A phenylalanine, flat and nonpolar in a neighbourhood rich in glutamines, stands out on a helix of our target, the UPF0342 protein RBAM_010030 from Bacillus velezensis. All structures and outcomes here are computed predictions, not measurements.

Target sequence: MAVHFYDAAYDLEKALRNSDEYSRLRGLYDQVNADESAKRMFDNFRNVQLQLQQKQMSGEEITQEEVEQAQKTVALVQQHELISQLMEAEQRMSMLIGELNKIIMKPLEELYGSQQ

Starting minibinder: MYMSMGERVRHYLALAAARMGDEELVRRHLDEIRDVLEDGGYSDEQIEEIMEEIEEMVEENMEKARQ

Modelled complex:
């Protein structure tokens, strides 16, 4: 039984690696990192996201200056042809992972989900 | 949460706007998140789950701003 879980998990990993969603995400990620200007802009956006995430987790307030910087950065990356496509691919991958998690959790949801 | 980096940033911006009591800016950020999720192929059920969690946190911050 436990060996069956691992076999199934490795099959899922292999399917994910071979998926269109992963292939697209990986290809766009490689293209962004190969373009010096795009990489710099994407790295700056990632740093902004990490900074905001850290403050949210720690309970620190996000300053007005940080809000304005984040808004400008989001607008820039959304207008960037390559980065915006990478973000779309990330979104599709996030959706796929969410659906897989729902499948995995279904036995527990069925066992407990009808209770208050 | 199963959101892209861009949507997570917008979520944090909505929380900040809520702390400032700026209801119009909060609504704008939440609408932008919902629009992206709809375009990204999330089901109505998935979108509602994500938005409900986000809106709950935003409402808490709005209540603090009113005090």
């Amino acid at each position: 039984m436990a060996v069956h879980f691992y076999d199934a998990a490795y099959d899922l990993e292999k399917a994910l690696r071979n998926s269109d969603e992963y292939s697209r995400l990986r290809g766009l990620y490689d293209q962004v990192n190969a373009d010096e200007s795009a990489k710099r802009m994407f790295d700056n956006f990632r740093n902004v996201q990490l900074q905001l995430q850290q403050k949210q987790m720690s309970g620190e307030e996000i300053t007005q200056e940080e809000v304005e910087q984040a808004q400008k950065t989001v607008a820039l990356v959304q207008q960037h042809e390559l980065i915006s496509q990478l973000m779309e691919a990330e979104q599709r991958m996030s959706m796929l992972i969410g659906e897989l998690n729902k499948i995995i959790m279904k036995p527990l949801e069925e066992l407990y989900g009808s209770q208050q | 949460m199963y959101m892209s980096m861009g949507e997570r940033v917008r979520h944090y911006l909505a929380l900040a706007a809520a702390r400032m009591g700026d209801e119009e800016l909060v609504r704008r950020h939440l609408d932008e998140i919902r629009d992206v999720l709809e375009d990204g192929g999330y089901s109505d059920e998935q979108i509602e789950e994500i938005m409900e969690e986000i809106e709950e946190m935003v409402e808490e911050n709005m209540e603090k701003a009113r005090q």

That phenylalanine is the target's Phe45. The 67-residue minibinder, our first running best, has no reliably predicted position on the target.

## Mutant 1: positions 10, 12 and 55

Problem: What happens if the binder takes Arg10 to Leu and Tyr12 to Ile in helix 1, plus Glu55 to Arg in helix 3? None has trustworthy contacts yet.

Solution: Predicted affinity is about the same, so the starting design stays. Placement remains uncertain, leaving no contacts to interpret.

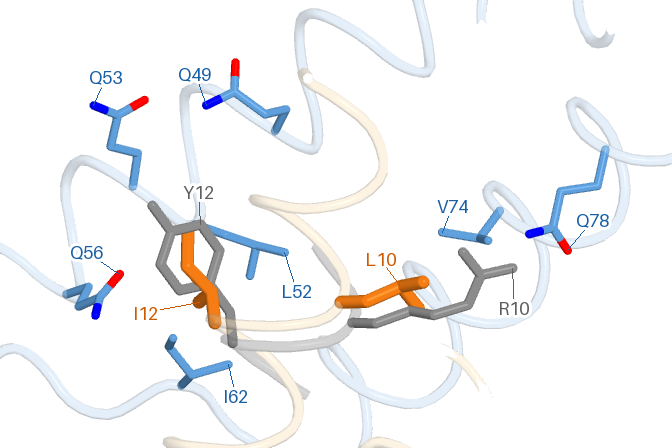
Binder swaps Tyr12 to Ile and Arg10 to Leu, with old side chains gray, new ones orange, and target residues including Leu52 and Val74 blue. Throughout, dashed lines are the polar contacts of just the one model drawn; the text goes by what most predictions agree on, which may be fewer bonds.

## Mutant 2: position 12

Problem: With the binder still unplaced, what does Tyr12 to Val do alone?

Solution: Predicted binding is weaker. No dependable pose emerges to explain why valine fares worse than tyrosine.

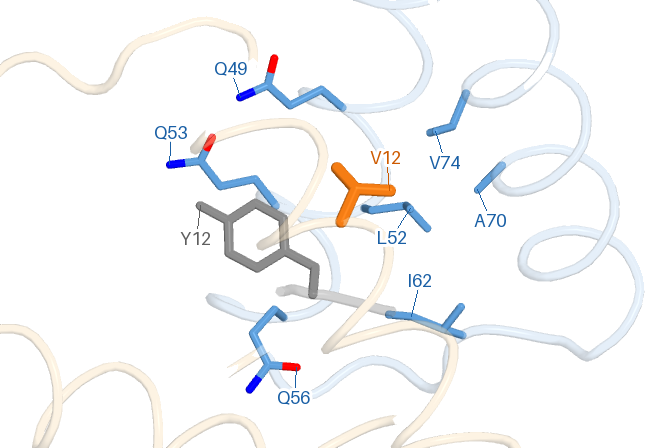
Binder Tyr12 to Val, with target Leu52, Gln53 and Gln56.

## Mutant 3: positions 12, 13 and 37

Problem: How about Tyr12 to Met and Leu13 to Tyr in the unplaced binder's first helix, with Leu37 to His in its second?

Solution: This mutant is inferior by the score. It too lacks a credible pose, and no single swap can be blamed.

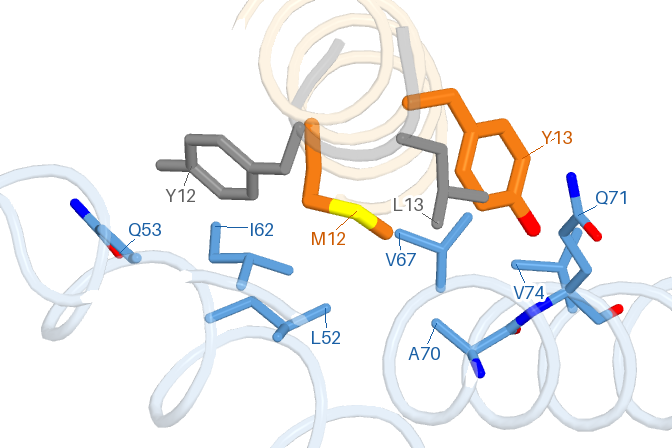
Binder Leu13 to Tyr and Tyr12 to Met, with target Leu52, Val67 and Ala70.

## Mutant 4: positions 2, 6 and 36

Problem: Again without contacts to guide us, what follows from Tyr2 to Arg in the binder's opening loop, Gly6 to Val in helix 1 and Val36 to Leu in helix 2?

Solution: Predicted affinity is far higher, and this becomes the running best, now with a credible pose. Arg2 rests against target Ser94 and makes a backbone hydrogen bond to Gln91. Val6 nestles against target Phe45, Gln78 and Met87, while Leu36 grazes Gln78. Valine plausibly covers a nonpolar patch that glycine cannot, but the three swaps share the credit.

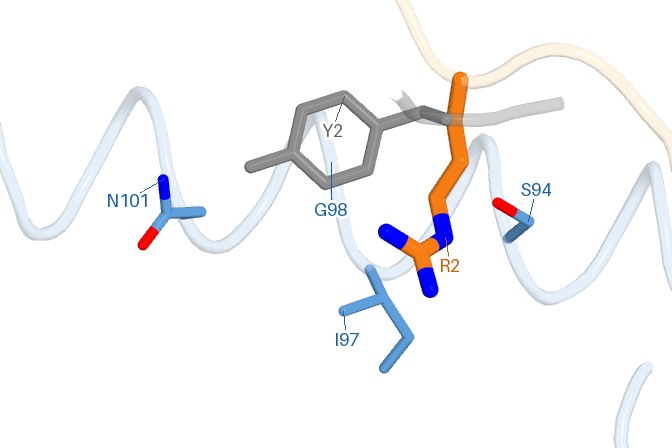
Binder Tyr2 to Arg, with target Ser94 and Ile97.

## Mutant 5: positions 8, 13 and 32

Problem: Binder Leu13 lies against target Val67, Ala70 and Gln71, while Arg8 and Glu32 skim target Gln49 and Gln78, respectively. What do Arg8 to Leu, Leu13 to Thr and Glu32 to Thr do together?

Solution: Predicted affinity decreases sharply, and the swaps are dropped. The pose is again uncertain. Small, polar threonine may be a poor substitute for Leu13, although that swap is not isolated.

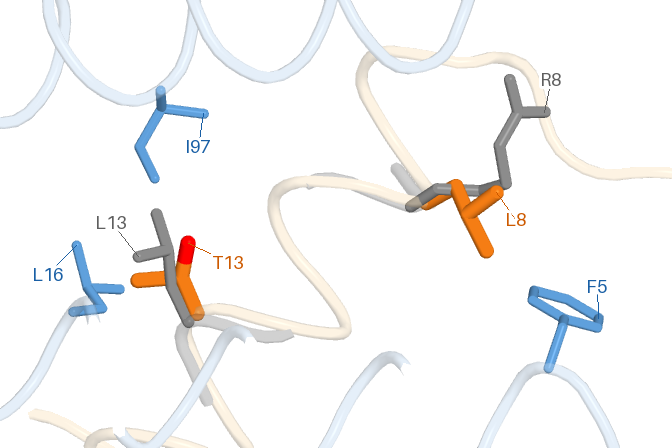
Binder Leu13 to Thr and Arg8 to Leu, with the old binder laid onto the new pose beside target Phe5, Leu16 and Ile97.

## Mutant 6: position 6

Problem: Binder Val6 touches target Phe45, Gln78 and Met87. Does Val6 to Leu matter?

Solution: Predicted binding is essentially unchanged, so valine stays. Leucine keeps those partners and reaches target Val74, which binder Val9 gives up, perhaps an even trade.

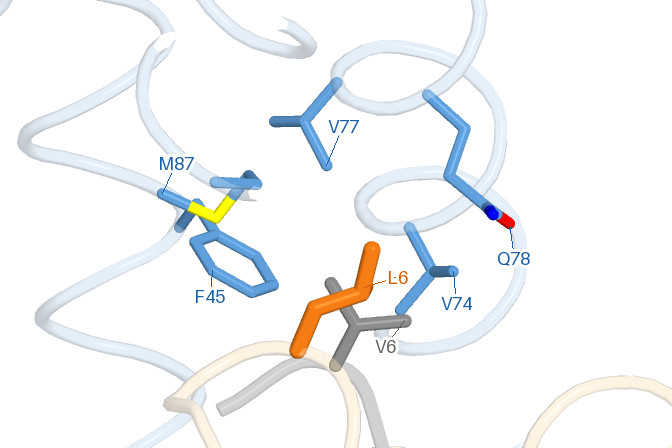
Binder Val6 to Leu, with target Phe45, Val74 and Met87.

## Mutant 7: position 7

Problem: Glu7, in binder helix 1, only brushes target Gln91. What would you expect of Glu7 to Val?

Solution: Predicted affinity increases, and Val7 joins the running best. It still only brushes Gln91, but binder Ser4 now hydrogen-bonds to that glutamine and meets target Glu90. Binder Arg2 reaches target Ile97, while binder Leu25 leaves target Gln71. The benefit may be indirect, through a better seated opening loop.

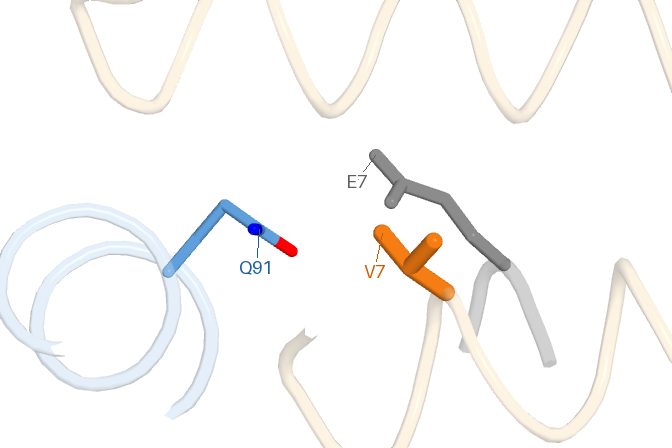
Binder Glu7 to Val, with target Gln91.

## Mutant 8: position 20

Problem: Farther along binder helix 1, Met20 grazes target Gln64. How does Met20 to Leu fare?

Solution: The mutant is expected to be a weaker binder. Leucine grazes Gln64 too, so local contacts offer no explanation. Far away, binder Met5 loses its hold on target Glu90, which forms a salt bridge with binder Arg2 instead.

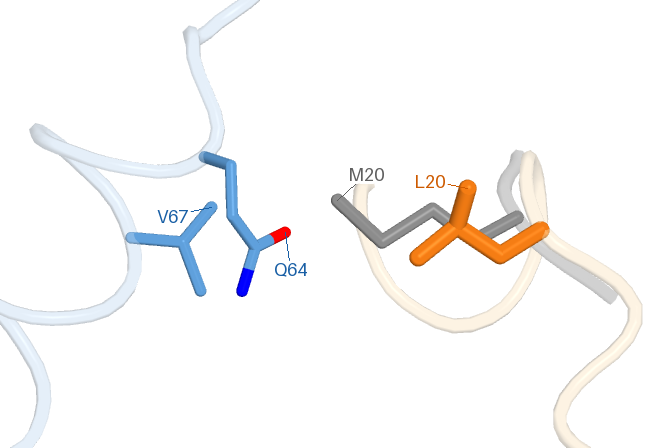
Binder Met20 to Leu, with target Gln64 and Val67.

## Mutant 9: position 2

Problem: Binder Arg2 leans on target Ser94 and Ile97. What comes of Arg2 to His?

Solution: The two are about level by the score, and arginine stays. Histidine keeps both partners and adds target Gly98, suggesting that a full positive charge is unnecessary here.

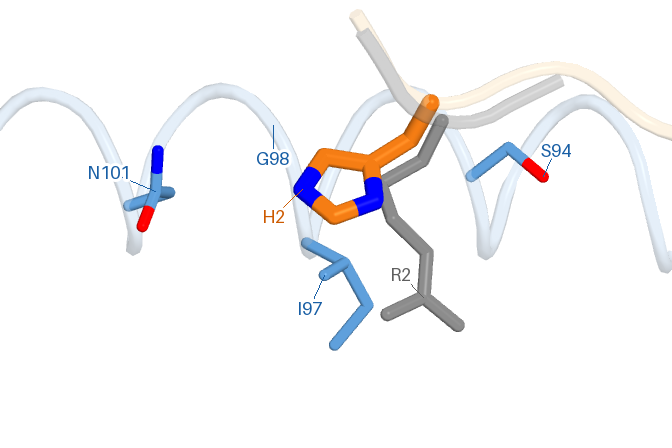
Binder Arg2 to His, with target Ser94, Ile97 and Gly98.

## Mutant 10: position 5

Problem: Met5, in binder helix 1, sits among target Phe42, Phe45, Arg46, Gln49, Met87 and Glu90, with a backbone hydrogen bond to the last. What does Met5 to Asn do?

Solution: Predicted affinity is lower. Of those partners, asparagine retains only Phe45 and Gln49. A short, polar amide probably cannot fill this partly aromatic hollow as flexible methionine does.

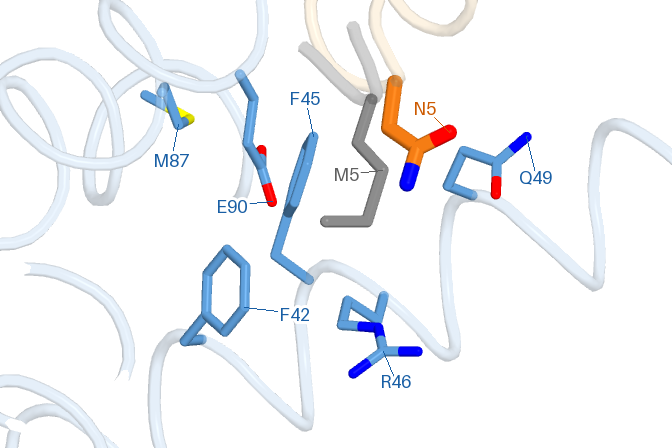
Binder Met5 to Asn, with target Phe42, Phe45 and Met87.

## Mutant 11: position 41

Problem: Gly41, in the loop after binder helix 2, lightly touches target Arg92 and Met95. What about Gly41 to Met?

Solution: Predicted binding weakens, so glycine stays. Methionine does press against target Gln91, Arg92 and Met95, but binder Ser4 loses its contact with target Glu90 and a hydrogen bond to Gln91. The bulk may disturb that arrangement, or the turn may need glycine's flexibility.

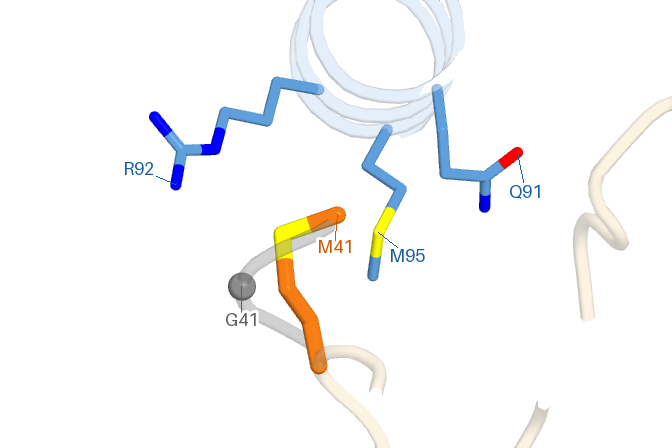
Binder Gly41 to Met, with target Gln91, Arg92 and Met95.

## Mutant 12: position 40

Problem: Gly40 ends binder helix 2, just within reach of target Gln91, Arg92 and Met95. How does Gly40 to Ala compare?

Solution: Predicted affinity is slightly higher, and Ala40 enters the running best. It fits against Gln91 and makes a backbone hydrogen bond to Arg92, while binder Leu37 also meets Gln91. Alanine may steady the end of the helix.

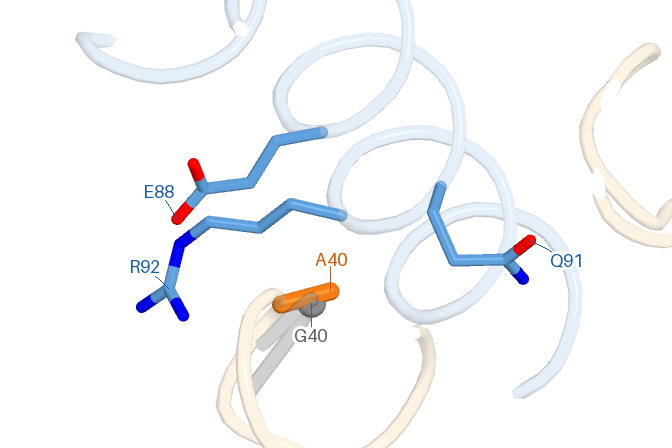
Binder Gly40 to Ala, with target Glu88, Gln91 and Arg92.

## Mutant 13: position 5

Problem: Binder Met5 still contacts target Phe42, Phe45, Arg46, Gln49 and Met87, and bonds through its backbone to Glu90. With Ala40 present, what does Met5 to Asn do?

Solution: Once more, predicted affinity decreases. Asparagine touches only Gln49, supporting the inference that this hollow prefers a long nonpolar side chain.

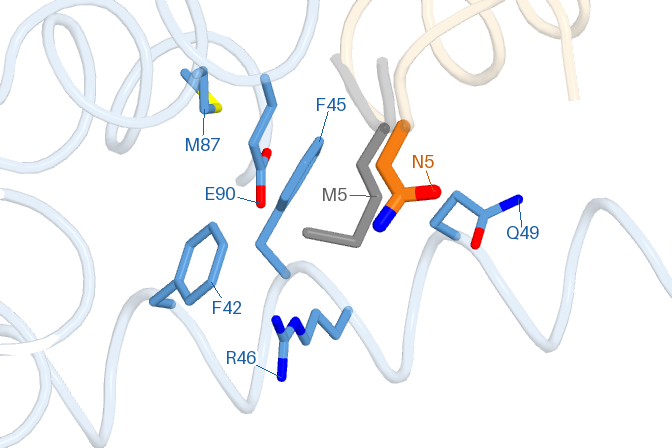
Binder Met5 to Asn, with target Phe42, Phe45 and Gln49.

## Mutant 14: position 6

Problem: Binder Val6 remains against target Phe45, Gln78 and Met87. Where does Val6 to Met lead?

Solution: Predicted affinity hardly moves, and valine is retained. Methionine trades target Gln78 for Val74 and Val77, while binder Met5 and Val9 shed some contacts. The patch seems to accept several nonpolar shapes.

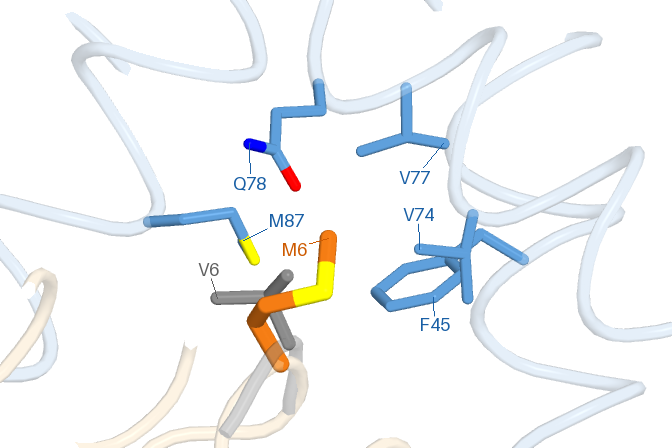
Binder Val6 to Met, with target Phe45, Val74, Val77 and Met87.

## Mutant 15: position 3

Problem: Met3, in the binder's opening loop, skims target Gln91 and Ser94. What is the effect of Met3 to Gln?

Solution: Predicted binding is slightly stronger, making this the running best. Gln3 hydrogen-bonds to target Gln91, so an amide likely suits this polar spot better than methionine.

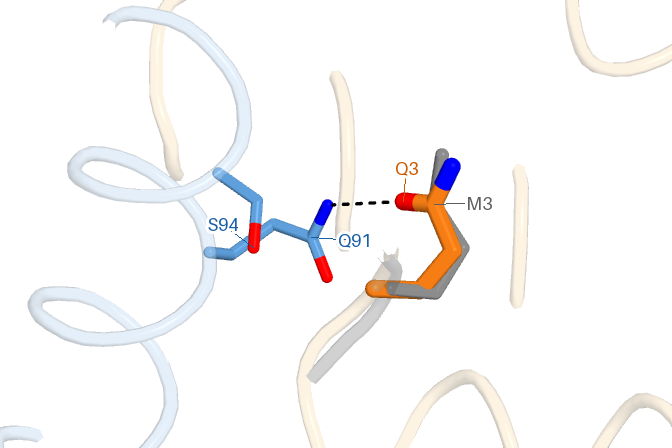
Binder Met3 to Gln, with target Gln91 and Ser94.

## Mutant 16: position 2

Problem: Binder Arg2 now makes a backbone hydrogen bond to target Ser94. How does Arg2 to His fare beside the new Gln3?

Solution: Predicted affinity holds roughly steady, and arginine remains. Histidine only brushes target Gln91 and Ser94, but binder Met1 settles against target Met93 and Ser94, possibly compensating.

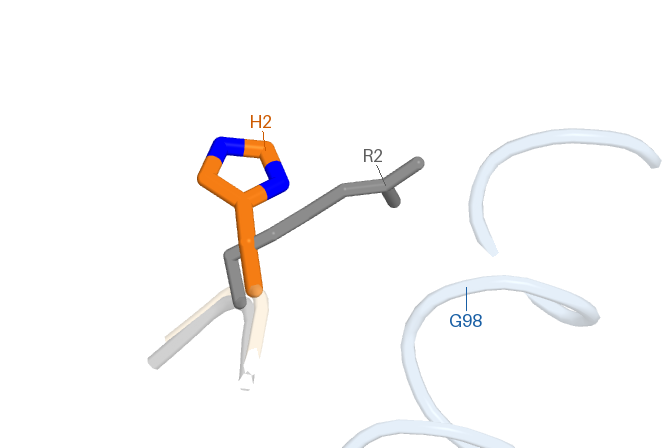
Binder Arg2 to His, with target Gly98.

## Mutant 17: position 20

Problem: Binder Met20 still grazes target Gln64. What does Met20 to Leu do with Ala40 and Gln3 in the binder?

Solution: This time predicted binding is about the same, and methionine stays. Leucine also grazes Gln64, and binder Val9 regains target Leu52. The swap's cost apparently depends on the surrounding design.

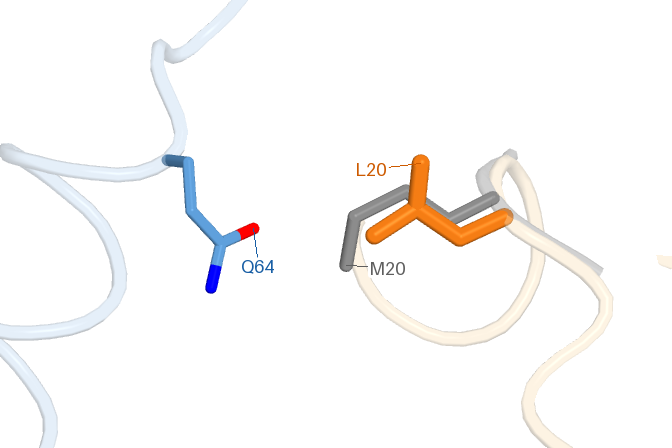
Binder Met20 to Leu, with target Gln64.

## What the target wants

The best design overall is mutant 15, far superior to the start by the score and with a confidently predicted interface. It carries Tyr2 to Arg, Met3 to Gln, Gly6 to Val, Glu7 to Val, Val36 to Leu and Gly40 to Ala.

Final sequence: MRQSMVVRVRHYLALAAARMGDEELVRRHLDEIRDLLEDAGYSDEQIEEIMEEIEEMVEENMEKARQ

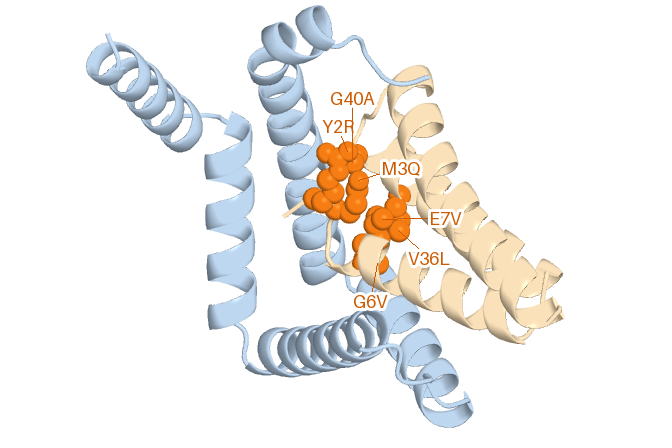
The final complex, with the target pale blue, the binder pale orange, and side chains that differ from the start as orange spheres.

The predictions favor a nonpolar face on binder helix 1: a long methionine at position 5 beside target Phe42 and Met87, and valine, leucine or methionine at position 6 against target Phe45. Binder Val9, Tyr12 and Leu13 extend this face toward target Val74, Leu52 and Val67, respectively.

Around target Gln91, they favor hydrogen-bonding side chains, supplied by binder Gln3, Ser4 and Tyr42, with small residues at binder positions 40 and 41 and valine over glutamate at 7. Binder Arg10 and Glu32 also bond to target Gln78, and binder Glu49 pairs with target Lys102, though no mutant isolates their worth.

The changes to avoid in the binder are a short polar residue at position 5, bulk at 41 and, less certainly, smaller side chains at 12 and 13.